Designing a minibinder against RNA polymerase subunit sigma-24

A surface that mixes nonpolar side chains, charged groups and exposed backbone poses a chemical problem: a binder has to cover the nonpolar atoms while finding partners for the polar groups it takes away from water. Such a site lies on RNA polymerase subunit sigma-24 from Gammaproteobacteria, the target of the 93-residue minibinder considered here. None of these binders has been made or assayed, and all structures and outcomes are predictions.

Target sequence: MYPLFFSRSQARTFDQLVKPHLRGLYRFAHRLTGNPADAEDLVQDVMLKLYPRTRELEAVQDLRPWLNRVLYRQFVDRDRKGKRRQEQSVTDTGDIENHQAFLDRYPGEGLGPLADMERGRAGRMVQEALAELPPDQRALLIMYDVEGWEQQAIAEVLEVAPGTIKSRLHRCRQKLREQLARRMEP

Starting binder: PKPDDDGPGADERARERAAEIFEEIYRRSGGNPPRMLNLFAEFAQELLREYAKRDGERILLHLIELLRPYMSNILKDFLEVYQRKAQEALAER

The predicted pose of the binder on its target:
């Protein structure tokens, strides 16, 4: 029980550093995984891995892209190993209710540009279309189009050259439109 | 089958109806683009119903043009897919 064995000072420092970002991390995890249980597991797994490294976090200049890079890498590792059923429906009503309850427990900065869409028809169609894309393309669209990240920060998370972001977005948007059109067919 | 334009007033009536729907969407959303899009999707479903026919598709196309300036990135892509669906349906009638 690593967090329970360390001093109260380390626990307080970790909370101060990470708590402002938890809501954003969960939101990103939820859009990547497509369901609340997997998103909670992903965030929790990341927190457990980072707690022993609290001093390293203190040295980071901008924690937001740094934390999201760790979360993204963890997601890719789990997805590649098949640890969860990623094909399960994301339209489960129970999943929507669990997602909101989690968000309510972790107040923090902004829900991103599309937070209000999550409970509506357009939001469900977008989430389902995103789920059909490869992880790197899905993450790129989520960060840029859904959450409004700057290109340089996205490049840090995805570990790609910042100058490639616009061309990557162009290709990803074409694929997204194809997936959206399939969901509008009678 | 030849297209049936319903005469010169059909497009004007569709524009007026779209403006009414846009005003309702704007009022209910507070001008927030994601909320506008969710409301749009609900209206679009109704406008594309079988018995809404050509009037529904015409109204939808005008509504999309009114919403377009408020949308960017993925939201604009969403409108584009609906636009194509309405155009195809109108052409088939």
């Amino acid at each position: 029980m690593y967090p329970l064995f360390f001093s109260r000072s380390q626990a307080r420092t970790f909370d101060q550093l990470v708590k402002p970002h938890l809501r954003g991390l969960y939101r990103f995890a939820h859009r990547l995984t497509g369901n609340p249980a997997d998103a909670e597991d992903l965030v929790q797994d990341v927190m457990l891995k980072l707690y022993p490294r609290t001093r390293e976090l203190e040295a980071v200049q901008d924690l937001r892209p740094w934390l999201n890079r760790v979360l993204y890498r963890q997601f890719v590792d789990r997805d590649r190993k098949g640890k969860r059923r990623q094909e399960q429906s994301v339209t489960d009503t129970g999943d929507i209710e669990n997602h909101q309850a989690f968000l309510d427990r972790y107040p923090g900065e902004g829900l991103g540009p599309l937070a209000d869409m999550e409970r509506g028809r357009a939001g469900r169609m977008v989430q389902e279309a995103l789920a059909e894309l490869p992880p790197d393309q899905r993450a790129l669209l989520i960060m840029y189009d859904v959450e409004g990240w700057e290109q340089q920060a996205i490049a840090e998370v995805l570990e790609v050259a910042p100058g490639t972001i616009k061309s990557r977005l162009h290709r990803c948007r074409q694929k997204l439109r194809e997936q959206l059109a399939r969901r509008m067919e009678p | 089958p030849k297209p049936d334009d319903d005469g010169p007033g059909a497009d004007e009536r569709a524009r007026e109806r779209a403006a009414e729907i846009f005003e309702e969407i704007y009022r209910r959303s507070g001008g927030n683009p994601p909320r506008m899009l969710n409301l749009f999707a609900e209206f679009a479903q109704e406008l594309l119903r079988e018995y809404a026919k050509r009037d529904g598709e015409r109204i939808l196309l005008h509504l999309i043009e009114l919403l377009r300036p408020y949308m960017s990135n993925i939201l604009k892509d969403f409108l584009e897919v609906y636009q194509r669906k309405a155009q195809e349906a109108l052409a088939e009638r």

The binder faces the target mainly with two helices. Helix 2 lies along the target stretch from Pro113 to Ala122, while helix 4 meets target side chains that include Met125, Asp145, Arg177, Leu180 and Met184. Each variant is built on the running best, initially the starting binder, and compared with it. Residues belong to the binder unless marked as the target's.

The first variant combines Arg35→Glu in helix 2 with Lys85→Leu in helix 4. Arg35 forms a salt bridge with target Asp116, and Lys85 rests against target Met184. The pair scores below the starting binder and is dropped. No reliable bound arrangement emerges. Glutamate would be expected to repel the aspartate, but either substitution could be responsible.

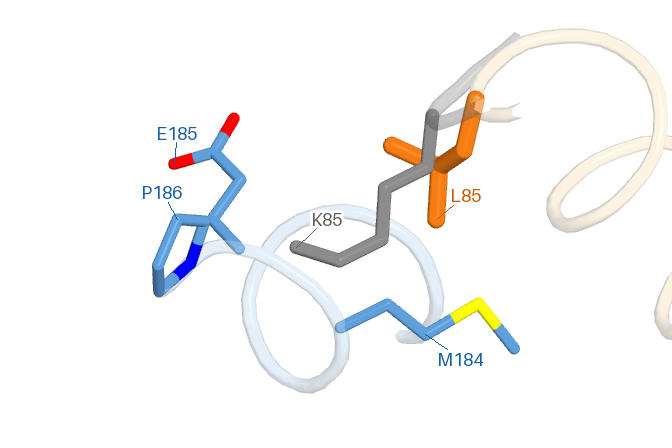
Lys85→Leu is shown with the old side chain in gray, the new one in orange, and target Met184, Glu185 and Pro186 in blue. Throughout, dashed lines are the polar contacts of just the one model drawn; the text goes by what most predictions agree on, which may be fewer bonds.

Next come Asn32→Leu and Arg35→Lys. Asn32, in a loop, only grazes target Asp116, the partner of Arg35. This variant also underperforms in silico and is set aside. Its placement on the target is uncertain. Lysine keeps the positive charge, so the broad hydrogen-bonding tip of arginine may matter, or leucine may suit the loop poorly.

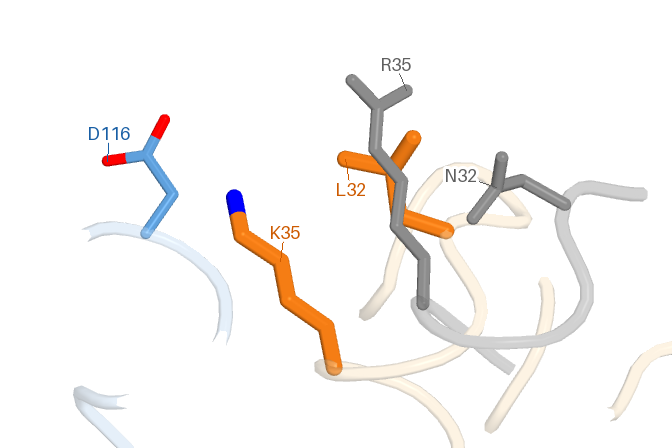
Arg35→Lys and Asn32→Leu appear with target Asp116.

Leu48→Arg in helix 2 and Gly56→Arg in helix 3 replace residues that have no consistent contact with the target. The modelled interface improves, and both substitutions enter the running best. Arg48 just reaches target Pro186, Arg56 finds no lasting partner, and Asn38 stops resting on target Met117. These small changes in contact do not explain the gain.

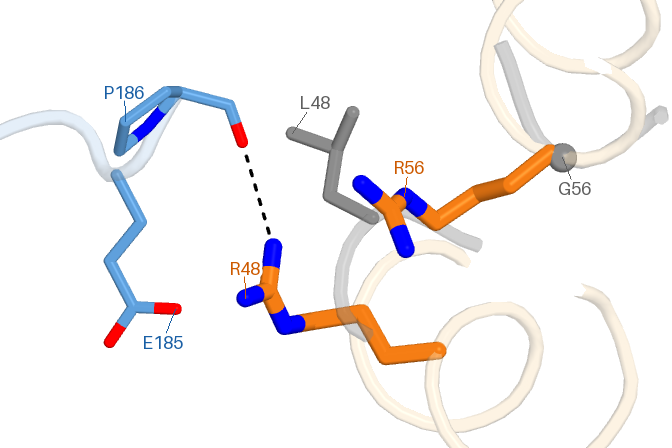
Leu48→Arg and Gly56→Arg are drawn with target Glu185 and Pro186, the old binder overlaid on the new pose.

Tyr82→Ala removes an aromatic ring in helix 4 that lies against target Met184. The variant scores above the running best and takes its place. Alanine still touches that methionine, and on helix 2 Ala41 gains a contact with target Ala122. A plausible reading is that the ring is bulkier than this spot needs, and that its removal lets the helices settle more comfortably.

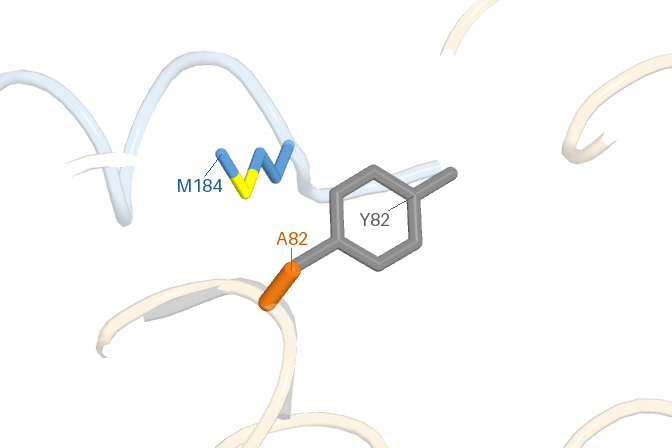
Tyr82→Ala is shown beside target Met184.

Asn73→Tyr is paired with Lys85→Glu. Asn73, in the loop before helix 4, touches target Asp145. Lys85 now lies against target Ala181, Met184 and Glu185 and hydrogen-bonds to the backbone of that alanine. The result scores far below the running best and is discarded. No dependable complex is predicted. An acid beside target Glu185 may be repelled, and tyrosine may crowd the loop, but the two effects cannot be separated.

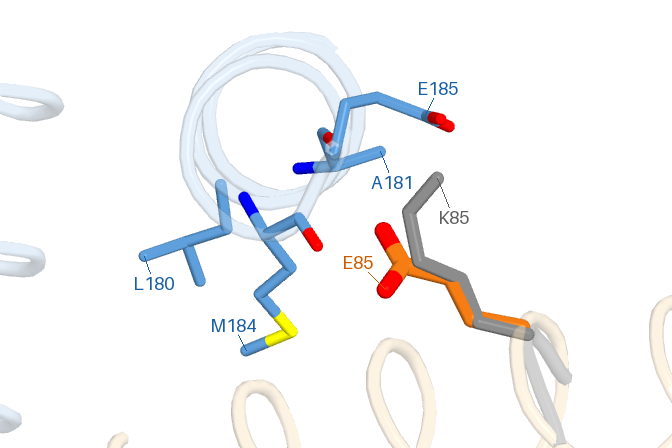
Lys85→Glu appears with target Leu180, Ala181, Met184 and Glu185, the variant superimposed on the earlier design's pose.

Gln45→Phe and Lys85→Tyr put a ring on each interface helix. Gln45 leans on target Arg121, and Lys85 has the contacts just described. The variant underperforms in silico, so neither ring is kept. Phe45 still meets target Arg121, Tyr85 retains the lysine's contacts and adds a hydrogen bond to target Glu185, and Glu42 gains a salt bridge with target Arg121. Nothing here accounts for the decline, a reminder that additional contacts need not make a better design.

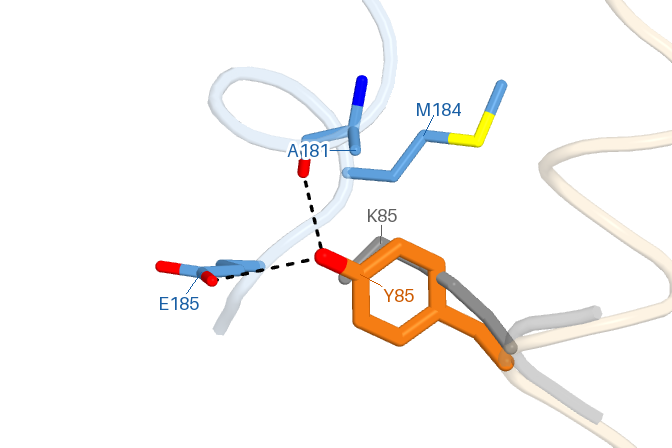
Lys85→Tyr is drawn among target Ala181, Met184 and Glu185.

Ala41→Val enlarges a helix 2 residue that sits against target Arg121 and Ala122. It scores about level with the running best, and alanine stays. Valine touches the same residues, while Arg48 gains a hydrogen bond to the backbone of target Glu185 and Phe78 gains contact with target Leu180. The position seems to have room for a small branched side chain without rewarding it.

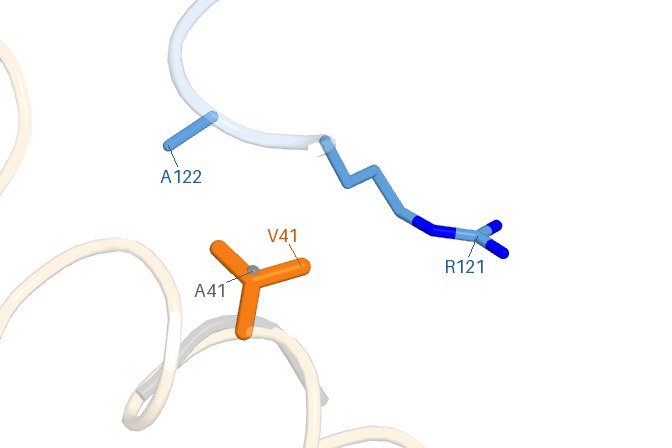
Ala41→Val is shown with target Arg121 and Ala122.

Asn38→Asp exchanges an amide in helix 2 for a carboxylate of nearly the same shape. Asn38 rests on target Gly120 and hydrogen-bonds to the backbone of target Asp116, Met117, Arg121, Ala122 and Gly123. The modelled interface deteriorates sharply, and asparagine is retained. Aspartate still touches the glycine at target position 120, but keeps backbone bonds only to target Arg121 and Ala122. Arg35 loses its salt bridge and Ala41 loses target Ala122, although helix 4 picks up some contacts. An amide both donates and accepts hydrogen bonds, whereas a carboxylate only accepts, so the likely cost is leaving the target's backbone carbonyls without a donor.

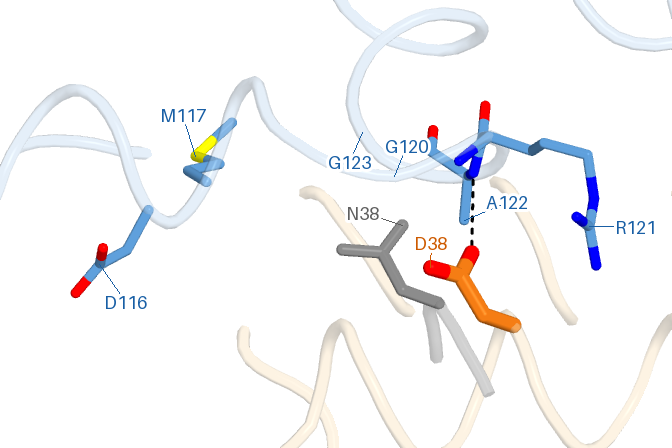
Asn38→Asp appears with target Asp116, Met117 and Gly120 through Gly123.

Arg35→Leu and Asp77→Ser each remove a charge. Arg35 pairs with target Asp116, while Asp77 in helix 4 bridges target Arg173 and Arg177, close to the like charge of target Asp145. Together they score below the running best and are not kept. Leu35 makes no stable contact, and Ser77 touches target Leu176. Ile74 and Phe78 gain nonpolar contacts, but helix 2 loses some of its hold on target Arg121 and Ala122. The added packing probably fails to repay the lost salt bridges.

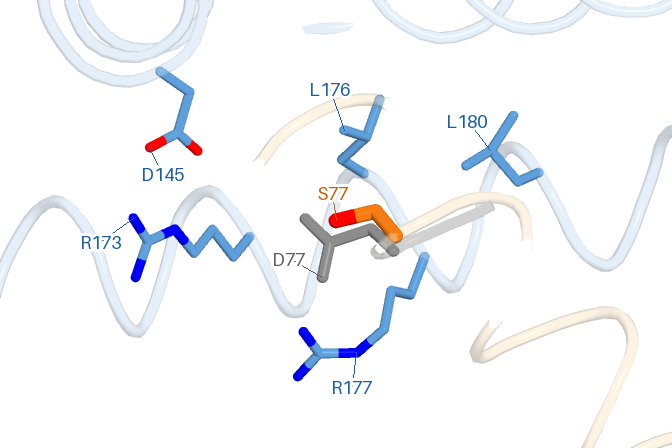
Asp77→Ser is drawn with target Asp145, Arg173, Leu176, Arg177 and Leu180.

Phe78→Ser replaces a helix 4 ring that nestles among target Ala122, Met125 and Met184. This single substitution underperforms by a wide margin in silico, and Phe78 remains. The binder can no longer be placed with confidence. A small polar side chain presumably leaves the nonpolar patch uncovered.

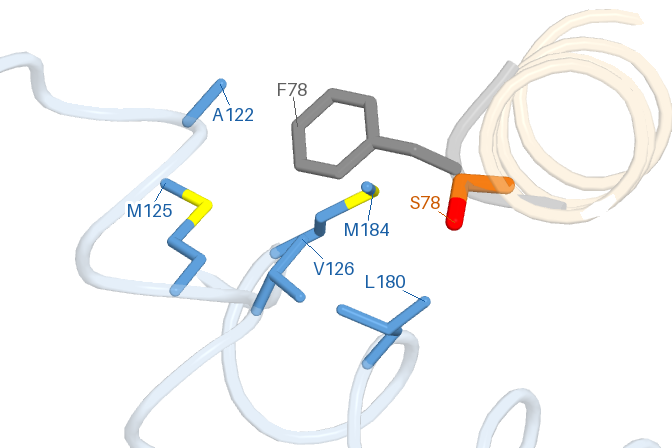
Phe78→Ser is shown with target Ala122, Met125, Val126, Leu180 and Met184, the variant overlaid on the earlier design's pose.

Asn73→Gly comes with Glu80→Gln. Asn73 touches target Asp145, and Glu80 in helix 4 brushes target Arg177. The variant outperforms the running best in silico, and both substitutions are carried forward. Gly73 only skims target Asp145 and Arg173, Gln80 lies more fully against target Arg177, and Ala41 loses contact with target Ala122. Glycine may ease the turn into helix 4, or glutamine may fit better, but neither can be credited alone.

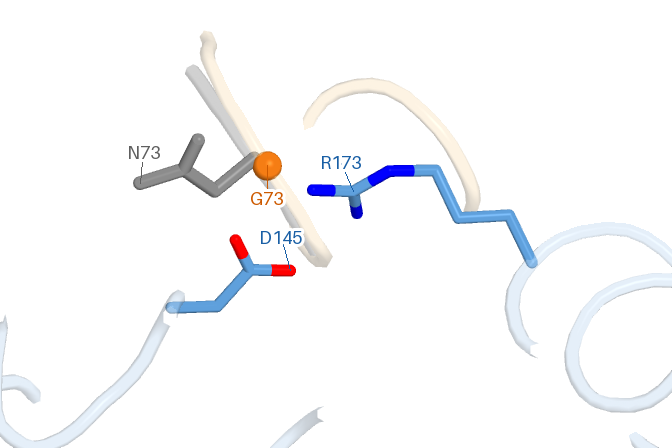
Asn73→Gly appears near target Asp145 and Arg173.

Phe78→Met and Lys85→Arg keep the general character of each residue. Phe78 now contacts target Ala122, Met125, Leu180 and Met184, and Lys85 hydrogen-bonds to the backbone of target Ala181 and Met184. The pair scores far below the running best and is dropped. With no trustworthy bound structure, the cause is uncertain, though a flexible methionine may be a poor stand-in for a rigid ring.

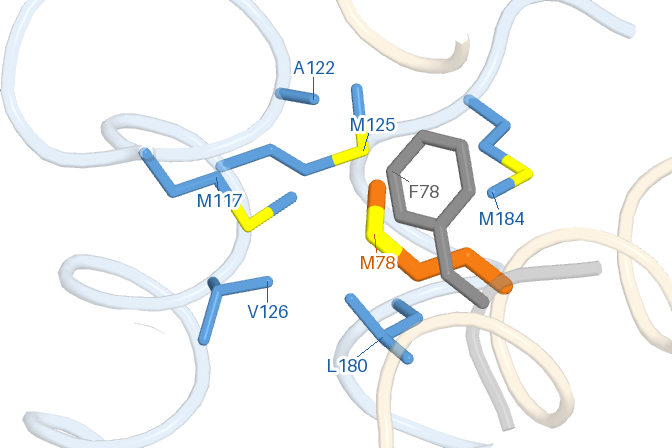
Phe78→Met is drawn among target Met117, Ala122, Met125, Val126, Leu180 and Met184.

Asp77→Tyr and Ala82→Trp add two large rings to helix 4. Asp77 holds salt bridges to target Arg173 and Arg177, and Ala82 is by now only in glancing contact with target Met184. In silico the variant underperforms heavily, leaving the running best unchanged. Its binding geometry is unresolved. Lost charge pairing and renewed bulk at position 82 are both plausible causes, and both agree with the earlier variants.

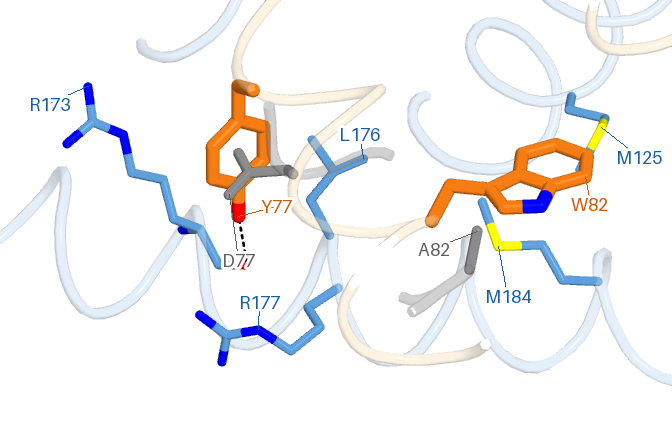
Asp77→Tyr and Ala82→Trp are shown with target Met125, Arg173, Leu176, Arg177 and Met184.

Gln45→Ser is combined with Phe78→Met. Gln45 lies along target Arg121, and Phe78 covers the nonpolar patch around target Met125. The modelled interface deteriorates greatly, and neither substitution is adopted. Ser45 scarcely reaches the arginine, and Asn38 loses its bond to the backbone of target Gly123. Met78 touches all of the ring's partners and target Val126 as well. Serine may share the blame, but the large decline in both methionine variants suggests that reaching the same neighbors is not the same as filling the space between them.

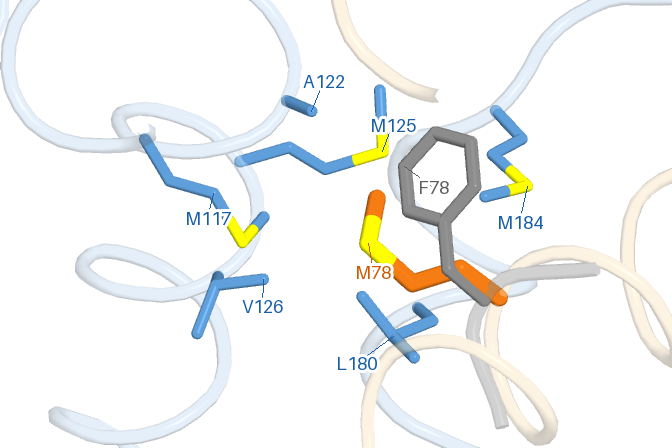
Phe78→Met appears with target Met117, Ala122, Met125, Val126, Leu180 and Met184.

Phe78→Asn and Val81→Arg alter neighboring turns of helix 4. Phe78 sits on its nonpolar patch, and Val81 contacts target Arg177, Leu180, Ala181 and Met184. This variant scores far below the running best and is set aside. The prediction gives no clear position for the binder. Burying an amide and a charge against largely nonpolar surface is probably costly, although losing the ring could be enough by itself.

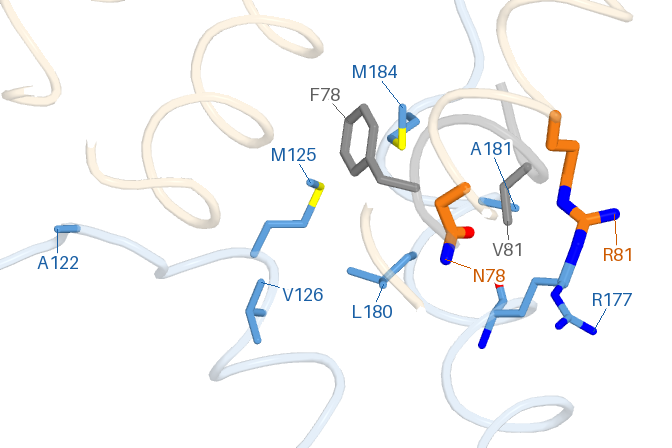
Phe78→Asn and Val81→Arg are drawn with target Ala122, Met125, Val126, Arg177, Leu180, Ala181 and Met184.

Arg35→Asn and Leu37→Lys both lie in helix 2, where Arg35 pairs with target Asp116 and Leu37 rests on target Met117 and Ala122. The pair underperforms severely in silico and is discarded. No convincing complex is available to inspect. Asparagine cannot form the salt bridge, and lysine would bring a charge into a nonpolar contact, so both may contribute.

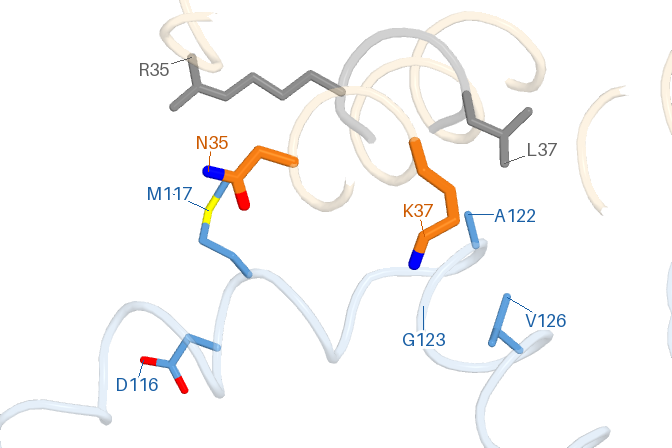
Leu37→Lys and Arg35→Asn are shown with target Asp116, Met117, Ala122, Gly123 and Val126.

Arg35→His and Ala82→Met change the partner of target Asp116 and the small residue that brushes target Met184. The variant scores below the running best and is not kept. His35 hardly reaches the aspartate, Met82 lies against target Met184, and Pro34 loses contact with target Leu114. Histidine is shorter than arginine and mostly neutral, so the missing salt bridge is a likely cause, with bulk at position 82 possibly adding to it.

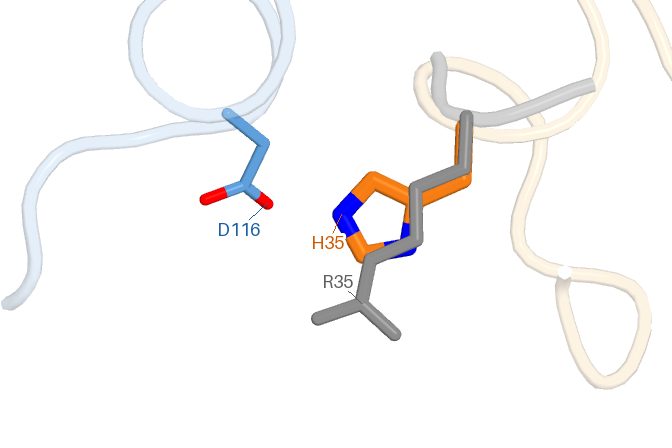
Arg35→His appears beside target Asp116.

The best design overall carries Leu48→Arg, Gly56→Arg, Asn73→Gly, Glu80→Gln and Tyr82→Ala. It scores far above the starting binder, and its interface is predicted with confidence.

Final binder: PKPDDDGPGADERARERAAEIFEEIYRRSGGNPPRMLNLFAEFAQELRREYAKRDRERILLHLIELLRPYMSGILKDFLQVAQRKAQEALAER

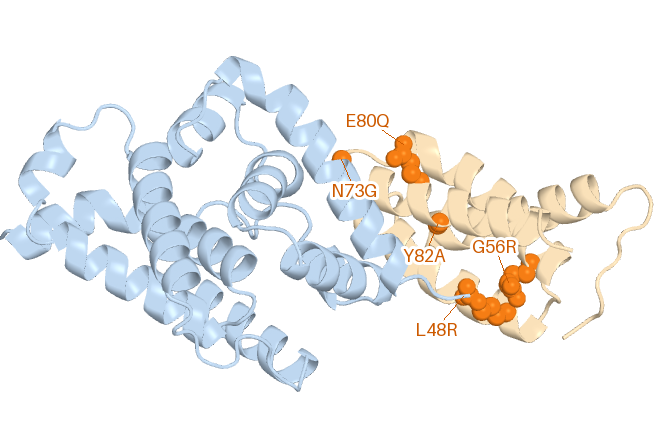
The whole final complex is shown with the target in pale blue, the binder in pale orange, and side chains that differ from the start as orange spheres.

Against this target, the predictions most clearly favor two features, each supported by a single substitution. One is phenylalanine at position 78, covering target Ala122, Met125, Leu180 and Met184. The other is asparagine at position 38, whose amide can both donate to and accept from the target backbone between Met117 and Gly123. Pro34, Leu37, Ile74, Leu75 and Val81 supply the surrounding nonpolar contacts in the model, though none is varied alone.

The predictions also favor keeping Arg35 opposite target Asp116, Asp77 opposite target Arg173 and Arg177, and Lys85 at the backbone of target Ala181 and Met184. Every variant that replaces one of these fares worse, but always with a second substitution present. Alanine is preferred at position 82, and position 41 accepts alanine or valine. Gly73 with Gln80, and Arg48 with Arg56, are supported as pairs. The changes to avoid, as modelled, are losing the ring at 78, placing an acid at 38 and, less certainly, breaking the salt bridges, putting charge at 37 or 81, or adding bulk at 82.